Designing a minibinder against a bacterial PfkB carbohydrate kinase

The chemical problem at this site is to cover a hydrophobic surface that is laced with charge. The target, a bacterial carbohydrate kinase PfkB domain-containing protein, offers L149, V156, L160, I180 and F184 on its helices and Y187 on a loop. Around them lie the acidic D150, E153, E161 and D189 and the basic K165 and K186. A binder has to bury the nonpolar groups while leaving the charged ones access to water or a suitable partner.

Target sequence: MSDILSIGAPTVDIFIKSDSFVLDKPFIRLPYSSKQEISQSLITSGGGGTNSAVSFSRLGLKASLLSLLAQDNLSPYILSDLDQNKVDFKLSPQIKSETTDFSIIVVASDGGRTVLVNRGNSRLEASQIPWKSLTNYKYFYITSLEGNLDLLEQLVGFGLENNIKIALNPGSRELAQRQILSNFLKYVDFLLLNQQEAETLVNLKSTDFNFWTTIKTLPARVVAVTNGRQGAHIFSADQTFFSPILNTQPVDETGAGDAFGSAFVAGLFYQKNLATCLDWAIHNSASVVSHLGAKTGLLSLEQIENKN

Starting binder sequence: MDPPNENGYTRRDRQAFKDMWKAYVRERFLRGLRRKGLSPRDYDFDDYYRRSREALGRGPTSDEFFEIFTR

Predicted complex (target, then binder):
Amino acid sequence: MSDILSIGAPTVDIFIKSDSFVLDKPFIRLPYSSKQEISQSLITSGGGGTNSAVSFSRLGLKASLLSLLAQDNLSPYILSDLDQNKVDFKLSPQIKSETTDFSIIVVASDGGRTVLVNRGNSRLEASQIPWKSLTNYKYFYITSLEGNLDLLEQLVGFGLENNIKIALNPGSRELAQRQILSNFLKYVDFLLLNQQEAETLVNLKSTDFNFWTTIKTLPARVVAVTNGRQGAHIFSADQTFFSPILNTQPVDETGAGDAFGSAFVAGLFYQKNLATCLDWAIHNSASVVSHLGAKTGLLSLEQIENKN
Amino acid sequence: MDPPNENGYTRRDRQAFKDMWKAYVRERFLRGLRRKGLSPRDYDFDDYYRRSREALGRGPTSDEFFEIFTR
């Protein structure tokens, strides 16, 4: 497999829904000292690396995953999903002593989410990577590296030396080191941020006069800023594109960013213009949010080309 | 002449990246020395960095570099 390498920690996502979850913004409240029966559950593979890899594969790319994989009771959910979606994970180290991260996703009646994340301190390190096997990819799609900016440097440097394009959707731990992260952006071909991540990166609220002008100074070749139900902006050189979301009823917003980013980069891989890439991104994201789970609504290549 | 490659990066761009990363590793190395009460005058950073690149076949991470040359 040699078109695109998705990089990021996998997770098992455990979705739970119950009538007893009382929406009391900014809170979801649970009855204290009680035993509650949930009305719906779903256990599925997640994480930006696996979500994007599966999306790329459904969009017709030869997709691989590079991630630190466990050999525990949860890892079969991840490995089975990768196999079913024809994602190659041979490059991923599989570590017996590692544990699979998981998220408990508490679903509110309005489709909003509270996410409880369980993860350890282990993270993918440069020494675990089979670098000689990475030379023939066209893209690295880099998601959360759990704060490992040294690994980010090695991936970017490897891409520069081997003519591999870099797509980046940084995690919160990378964004917490925004000054260091900003040094890499000149060498990033596609940068995906949601509005909160963009605010963190430029250290400005999105309501600040200078927010959008500062975003336009980011040196990544293409910058996408998503804003949930308010749509998405694309910046490239002096060009700006905007699209609202499609008029759909949201079911589950989990994985919307991964669906957006993977479809956009798939468009770039197929040499589509930026307007088409944005159109693909909007449609894939809209389809994902119309289904429970991060992967059910991911579009195939045939579907995204024929989505009208 | 320094034409961009097929992905739009010149040799100057690629060298600028290497220089930026070397500076980053230098800064973290100096900070680590200060934390241990060690003098930067006792260490030839440029020689150590060159040797680490030769040994690894790539640029070192900051943690790799510090462990190699402060133990």

The binder is a 71-residue helical miniprotein that meets the site mainly through its first helix and the loop before it. All structures and binding effects described here are computed, not measured in a laboratory. Each design makes one edit to the best design so far, which at first is the starting binder.

Design 1. M20→L, in the binder's first helix, is predicted to be tolerated, with little change in binding. Methionine rests against the target's N183 and F184, and leucine touches the same residues. Nearby, the binder's W21 loses its hydrogen bond to the target's E153 and its contact with F184, while W21 and Y24 pick up other contacts. A similarly sized nonpolar side chain apparently does the same job here, and the starting binder remains the best design so far.

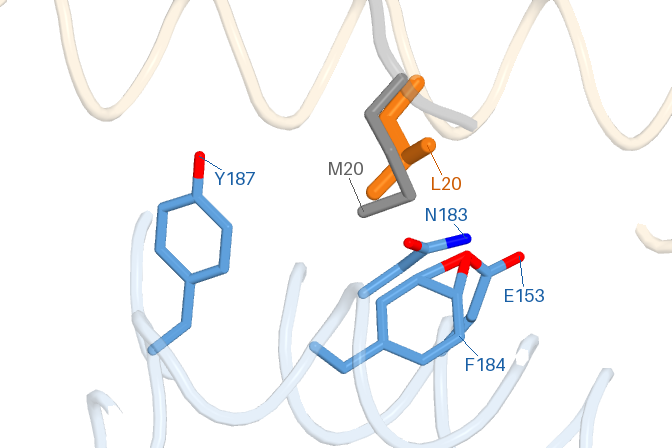
M20→L beside the target's E153, N183, F184 and Y187, with the old side chain in gray, the new one in orange and target residues in blue. In every panel, a dashed line is a polar contact in that particular model; the text counts only contacts that most of the models share.

Design 2. Y9→A, in the binder's opening loop, is predicted to weaken binding greatly. The tyrosine lies against the target's L160 and Y187 and forms hydrogen bonds to the Y187 backbone and to D189. Alanine removes both the ring and the hydroxyl, and the model no longer places the binder reliably. This edit alone cannot tell us which loss matters more. Y9 stays.

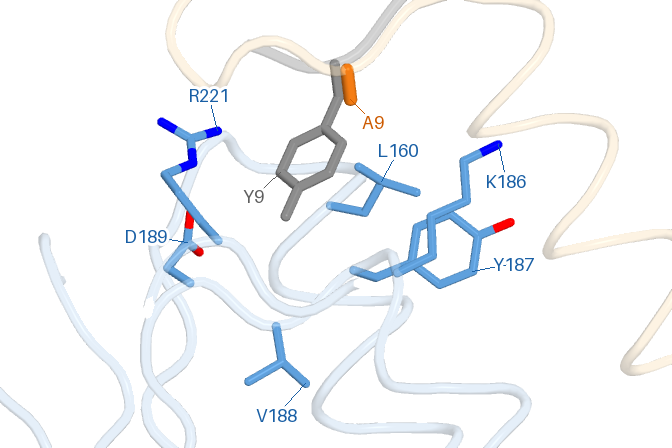
Y9→A, shown with the target's L160, Y187 and D189.

Design 3. Y9→W comes out about level in the prediction. Tryptophan keeps the contacts with the target's L160 and Y187 and reaches R221, but makes neither of tyrosine's hydrogen bonds. This suggests that a broad aromatic face matters more here than those bonds do. With no clear gain, the edit is not carried forward.

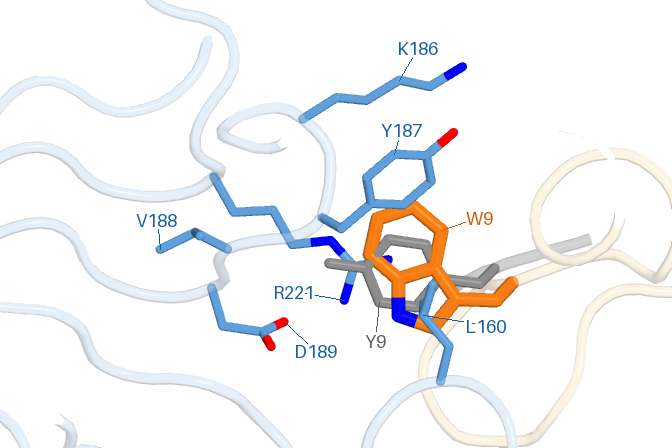
Y9→W, shown with the target's L160, Y187, D189 and R221.

Design 4. With Y9→H, the design falls plainly behind in the prediction. Its placement on the target is uncertain, so we cannot assign contacts to the histidine. Although aromatic, histidine is smaller and more polar than tyrosine or tryptophan, and it probably covers the target's L160 and Y187 less well. Tyrosine is retained.

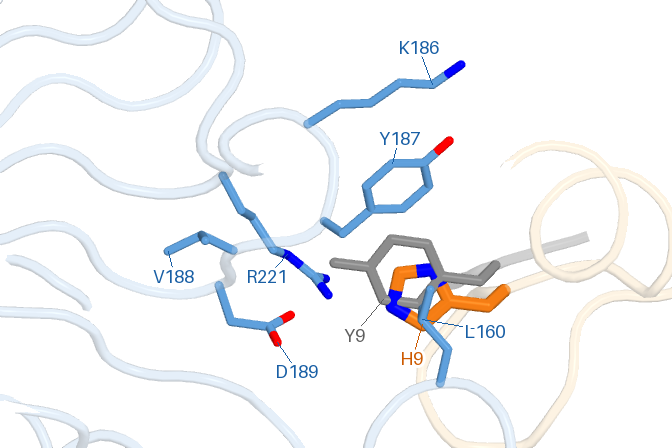
Y9→H, shown with the target's L160, Y187 and D189.

Design 5. N7→Q, in the same binder loop, is predicted to impair binding plainly. Asparagine hydrogen-bonds to the backbone of the target's N163 and lies against N163 and K165, while its own backbone bonds to R221. Glutamine offers the same amide on a side chain one carbon longer, yet no dependable bound arrangement emerges. Hydrogen bonds are sensitive to distance and angle, so the extra length may put the amide out of register. N7 is kept.

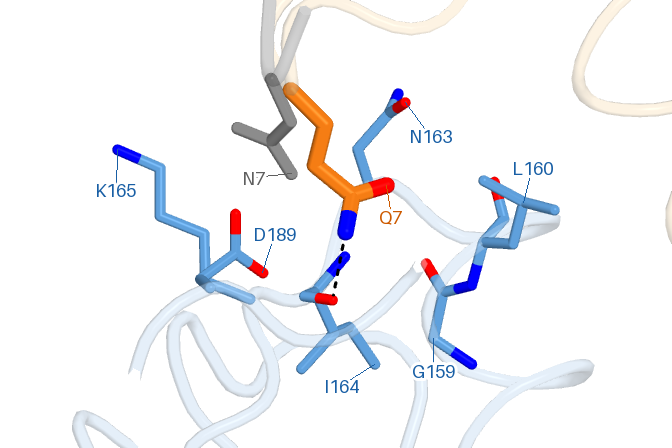
Position 7 of the binder with N7→Q, near the target's N163 and K165.

Design 6. N5→Y, nearer the binder's N-terminus, leaves predicted binding essentially unchanged. The asparagine's hydrogen bond to the target's N163 gives way to a glancing contact from tyrosine. The binder's N7 and D13 also lose interactions, while its R14 gains hydrogen bonds to the backbone of the target's L160 and E161. These changes may offset one another. The starting binder is still the best design so far.

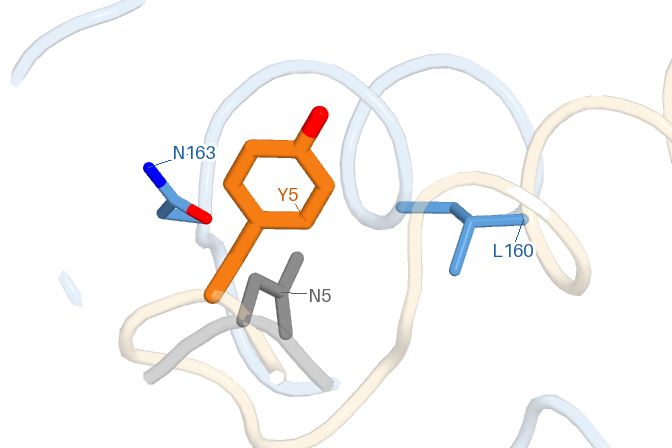
N5→Y next to the target's L160 and N163.

Design 7. D13→N, early in the binder's first helix, is predicted to be very damaging. Aspartate forms a salt bridge with the target's K186, and its backbone hydrogen-bonds to Y187. Asparagine has nearly the same shape but no charge, and with it the position of the binder becomes uncertain. The likely inference is that the carboxylate itself matters at this lysine-bearing edge of the site. The edit is dropped.

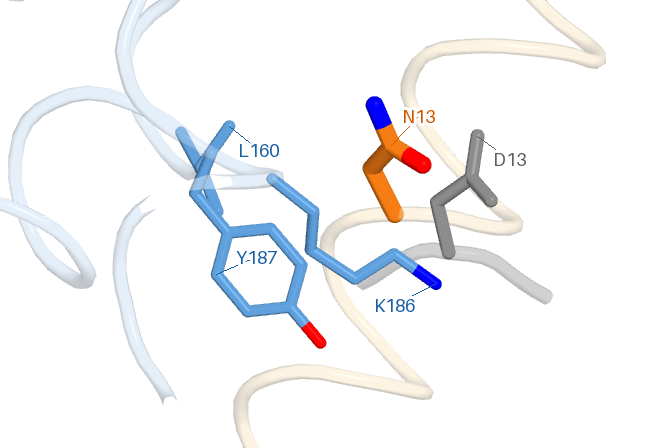
D13→N, shown with the target's L160, K186 and Y187.

Design 8. L56→Q, in the binder's second helix, is predicted to strengthen binding greatly. Leucine has no consistent contact with the target, and glutamine only grazes Q154. More happens elsewhere: the binder's R28 and R53 form salt bridges with the target's D150 and E153, respectively, and W21 gains contact with L149. The hydrogen bonds from the binder's W21 to E153 and from its G59 backbone to Q154 disappear. A polar side chain may let the binder settle better against this acidic flank, although glutamine's own contact is too slight to explain the gain. This becomes the best design so far.

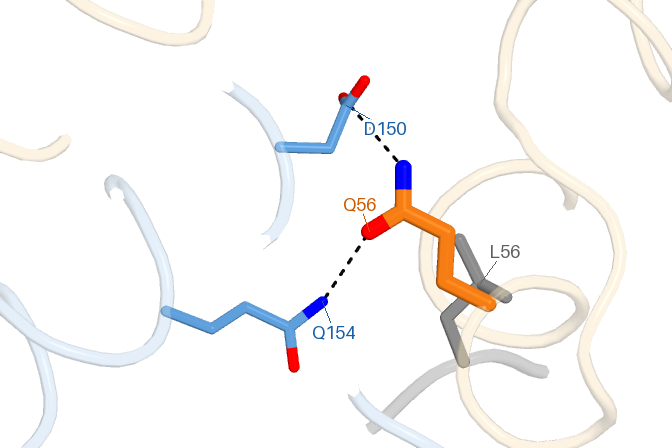
L56→Q near the target's D150 and Q154, with the old binder laid onto the new pose.

Design 9. R53→L, also in the second helix, is predicted to be tolerated, with neither a clear gain nor a clear loss. The salt bridge to the target's E153 goes, and leucine finds no lasting partner. Meanwhile the binder's Q56 settles against the target's Q154, and its T61 against E125. Either these contacts compensate or the bridge contributes little, so we should not credit the previous gain to that bridge alone. Design 8 remains the best design so far.

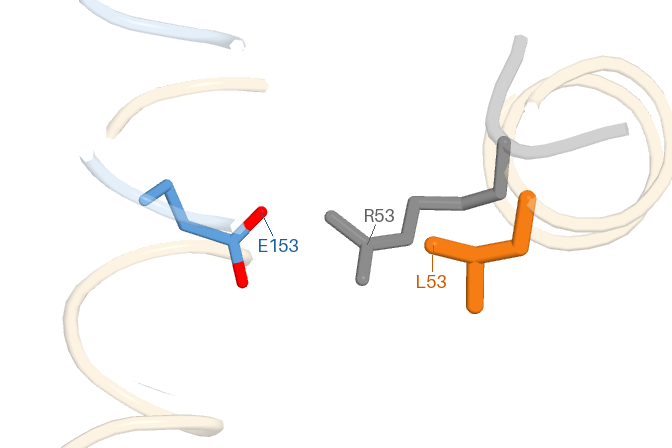
R53→L, shown with the target's E153.

Design 10. E54→A, at the next position along that helix, comes out plainly ahead in the prediction. Neither side chain makes sustained contact with the target, so the contacts do not explain the result. Alanine favors helix formation, and removing a negative charge could ease the approach to an acidic surface, but both ideas are conjecture. The best design so far now carries Q56 and A54.

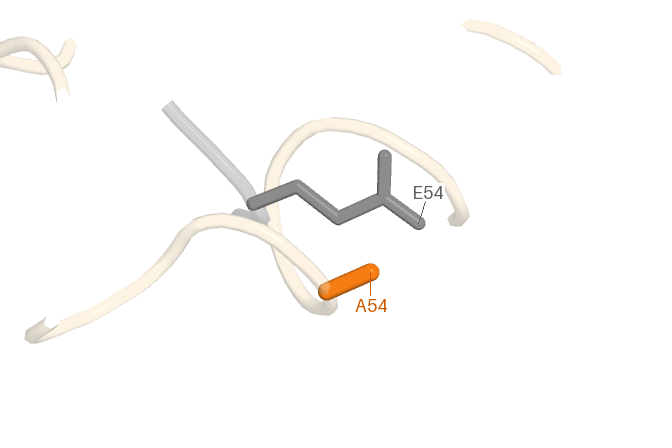
E54→A in the binder, with no target residue close enough to be drawn.

Design 11. D13→I, a return to the first helix, is predicted to impair binding severely. In the best design so far, D13 shows only its backbone hydrogen bond to the target's Y187, without a steady salt bridge to K186. Even so, isoleucine leaves the model unable to settle on a binding position. Its branched, nonpolar side chain may fit poorly here, but what it shares with asparagine is the lack of charge. The carboxylate therefore seems useful even when no fixed ion pair is seen, and D13 stays.

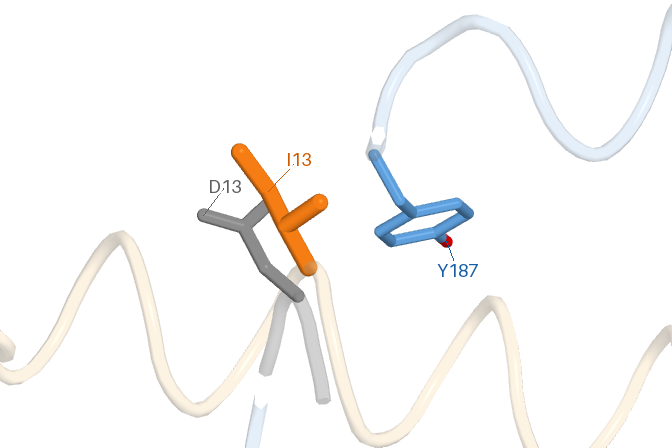
D13→I near the target's Y187, with the variant laid onto the earlier design's pose.

Design 12. W21→R, in the middle of the first helix, falls far behind in the prediction. Tryptophan spreads across the target's L149, D150, E153, I180 and F184. Arginine holds on to E153 alone, with which it forms a salt bridge. The binder shifts: its F17 loses the target's F184, its R53 loses the bridge to E153, and its D63 comes close to the like-charged D150. An ion pair apparently cannot replace the broad nonpolar cover of the indole ring, even beside acidic residues. W21 is retained.

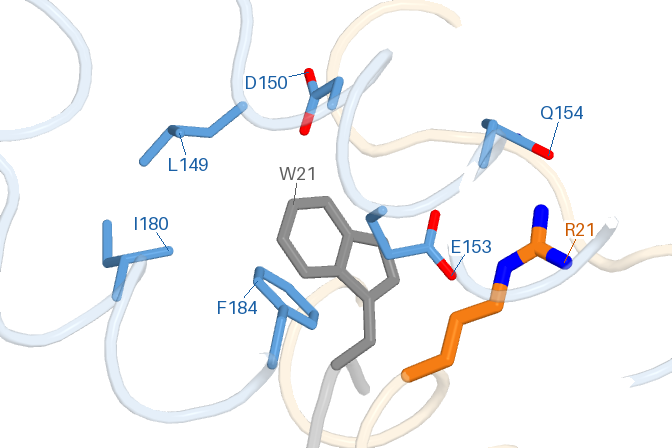
W21→R among the target's L149, D150, E153, I180 and F184.

Design 13. For Y9→D, the prediction is a large weakening of binding. Tyrosine here lies against the target's L160, Y187 and R221 and hydrogen-bonds to the Y187 backbone. With aspartate, the modelled complex is too uncertain to interpret. The edit removes the ring and would bring a negative charge near the target's L160 and D189. Together with alanine, histidine and tryptophan, it points to a need for a large, mostly nonpolar ring. The edit is set aside.

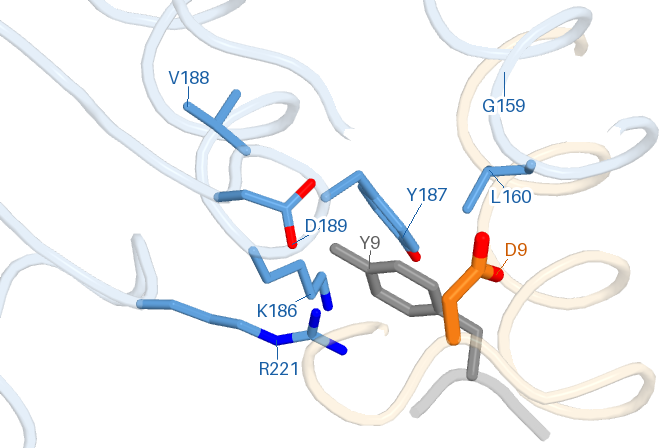
Y9→D near the target's L160, Y187, D189 and R221, with the variant laid onto the earlier design's pose.

Design 14. F17→M, in the first helix, is predicted to be highly damaging. Phenylalanine sits at the center of the site, among the target's E153, V156, G157, L160, F184 and Y187, and its backbone hydrogen-bonds to Y187. Methionine is also hydrophobic, but yields no trustworthy placement of the binder. Because the target's G157 has no side chain, it leaves a hollow that a flat, rigid ring probably fills better than a flexible chain can. F17 stays.

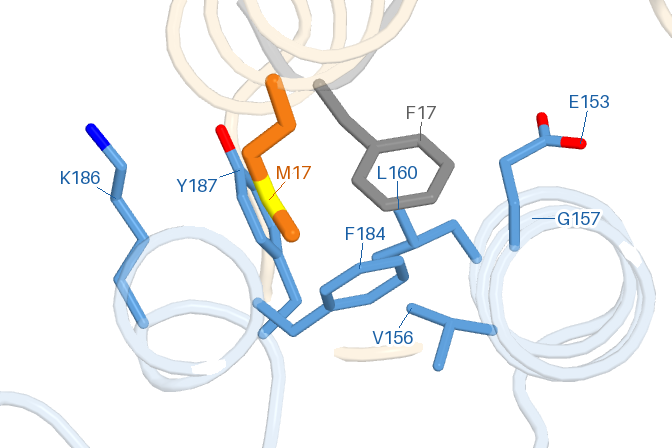
F17→M among the target's E153, V156, G157, L160, F184 and Y187, with the variant laid onto the earlier design's pose.

Design 15. P60→F, in the loop between the binder's second and third helices, is predicted to improve binding plainly. Neither residue touches the target consistently, so the contacts offer no explanation. Replacing proline frees the backbone, and the new ring might nestle against the binder itself, but this is speculation. The edit is carried forward.

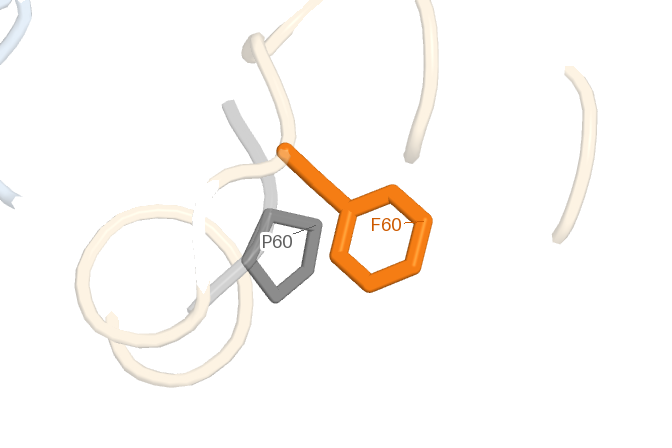
P60→F in the binder, where no target residue lies near enough to be drawn.

Design 15 is the best overall. It combines L56→Q, E54→A and P60→F and comes out far ahead of the starting binder in the prediction, with a confidently modelled interface. In this complex, the binder's Q56 lies against the target's D150 and hydrogen-bonds to Q154, its S62 hydrogen-bonds to D150, and the salt bridge from D13 to K186 is present again.

Final binder sequence: MDPPNENGYTRRDRQAFKDMWKAYVRERFLRGLRRKGLSPRDYDFDDYYRRSRAAQGRGFTSDEFFEIFTR

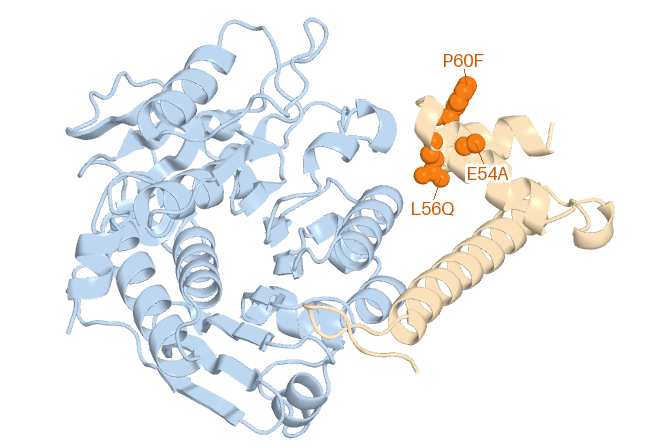
The whole final complex, with the target in pale blue, the binder in pale orange and the side chains that differ from the start as orange spheres.

For this target, the predictions favor an aromatic core in the binder: phenylalanine at 17 over the target's G157 and its neighbors, tryptophan at 21 across L149, I180 and F184, and tyrosine or tryptophan at 9 against L160 and Y187. At the rim they favor aspartate at binder position 13, near the target's K186, and asparagine at 7, against N163. On the acidic flank they prefer glutamine to leucine at 56. Binder arginines at 14, 28 and 53 pair with the target's E161, D150 and E153, although the last can be replaced and the other two are untested. Positions 5 and 20 also allow some latitude, and alanine at 54 and phenylalanine at 60 appear to help indirectly.

The predictions argue against a small or charged residue at 9, a longer amide at 7, loss of the charge at 13, and exchanging the rings at 17 and 21 for flexible chains, even one that gains a salt bridge.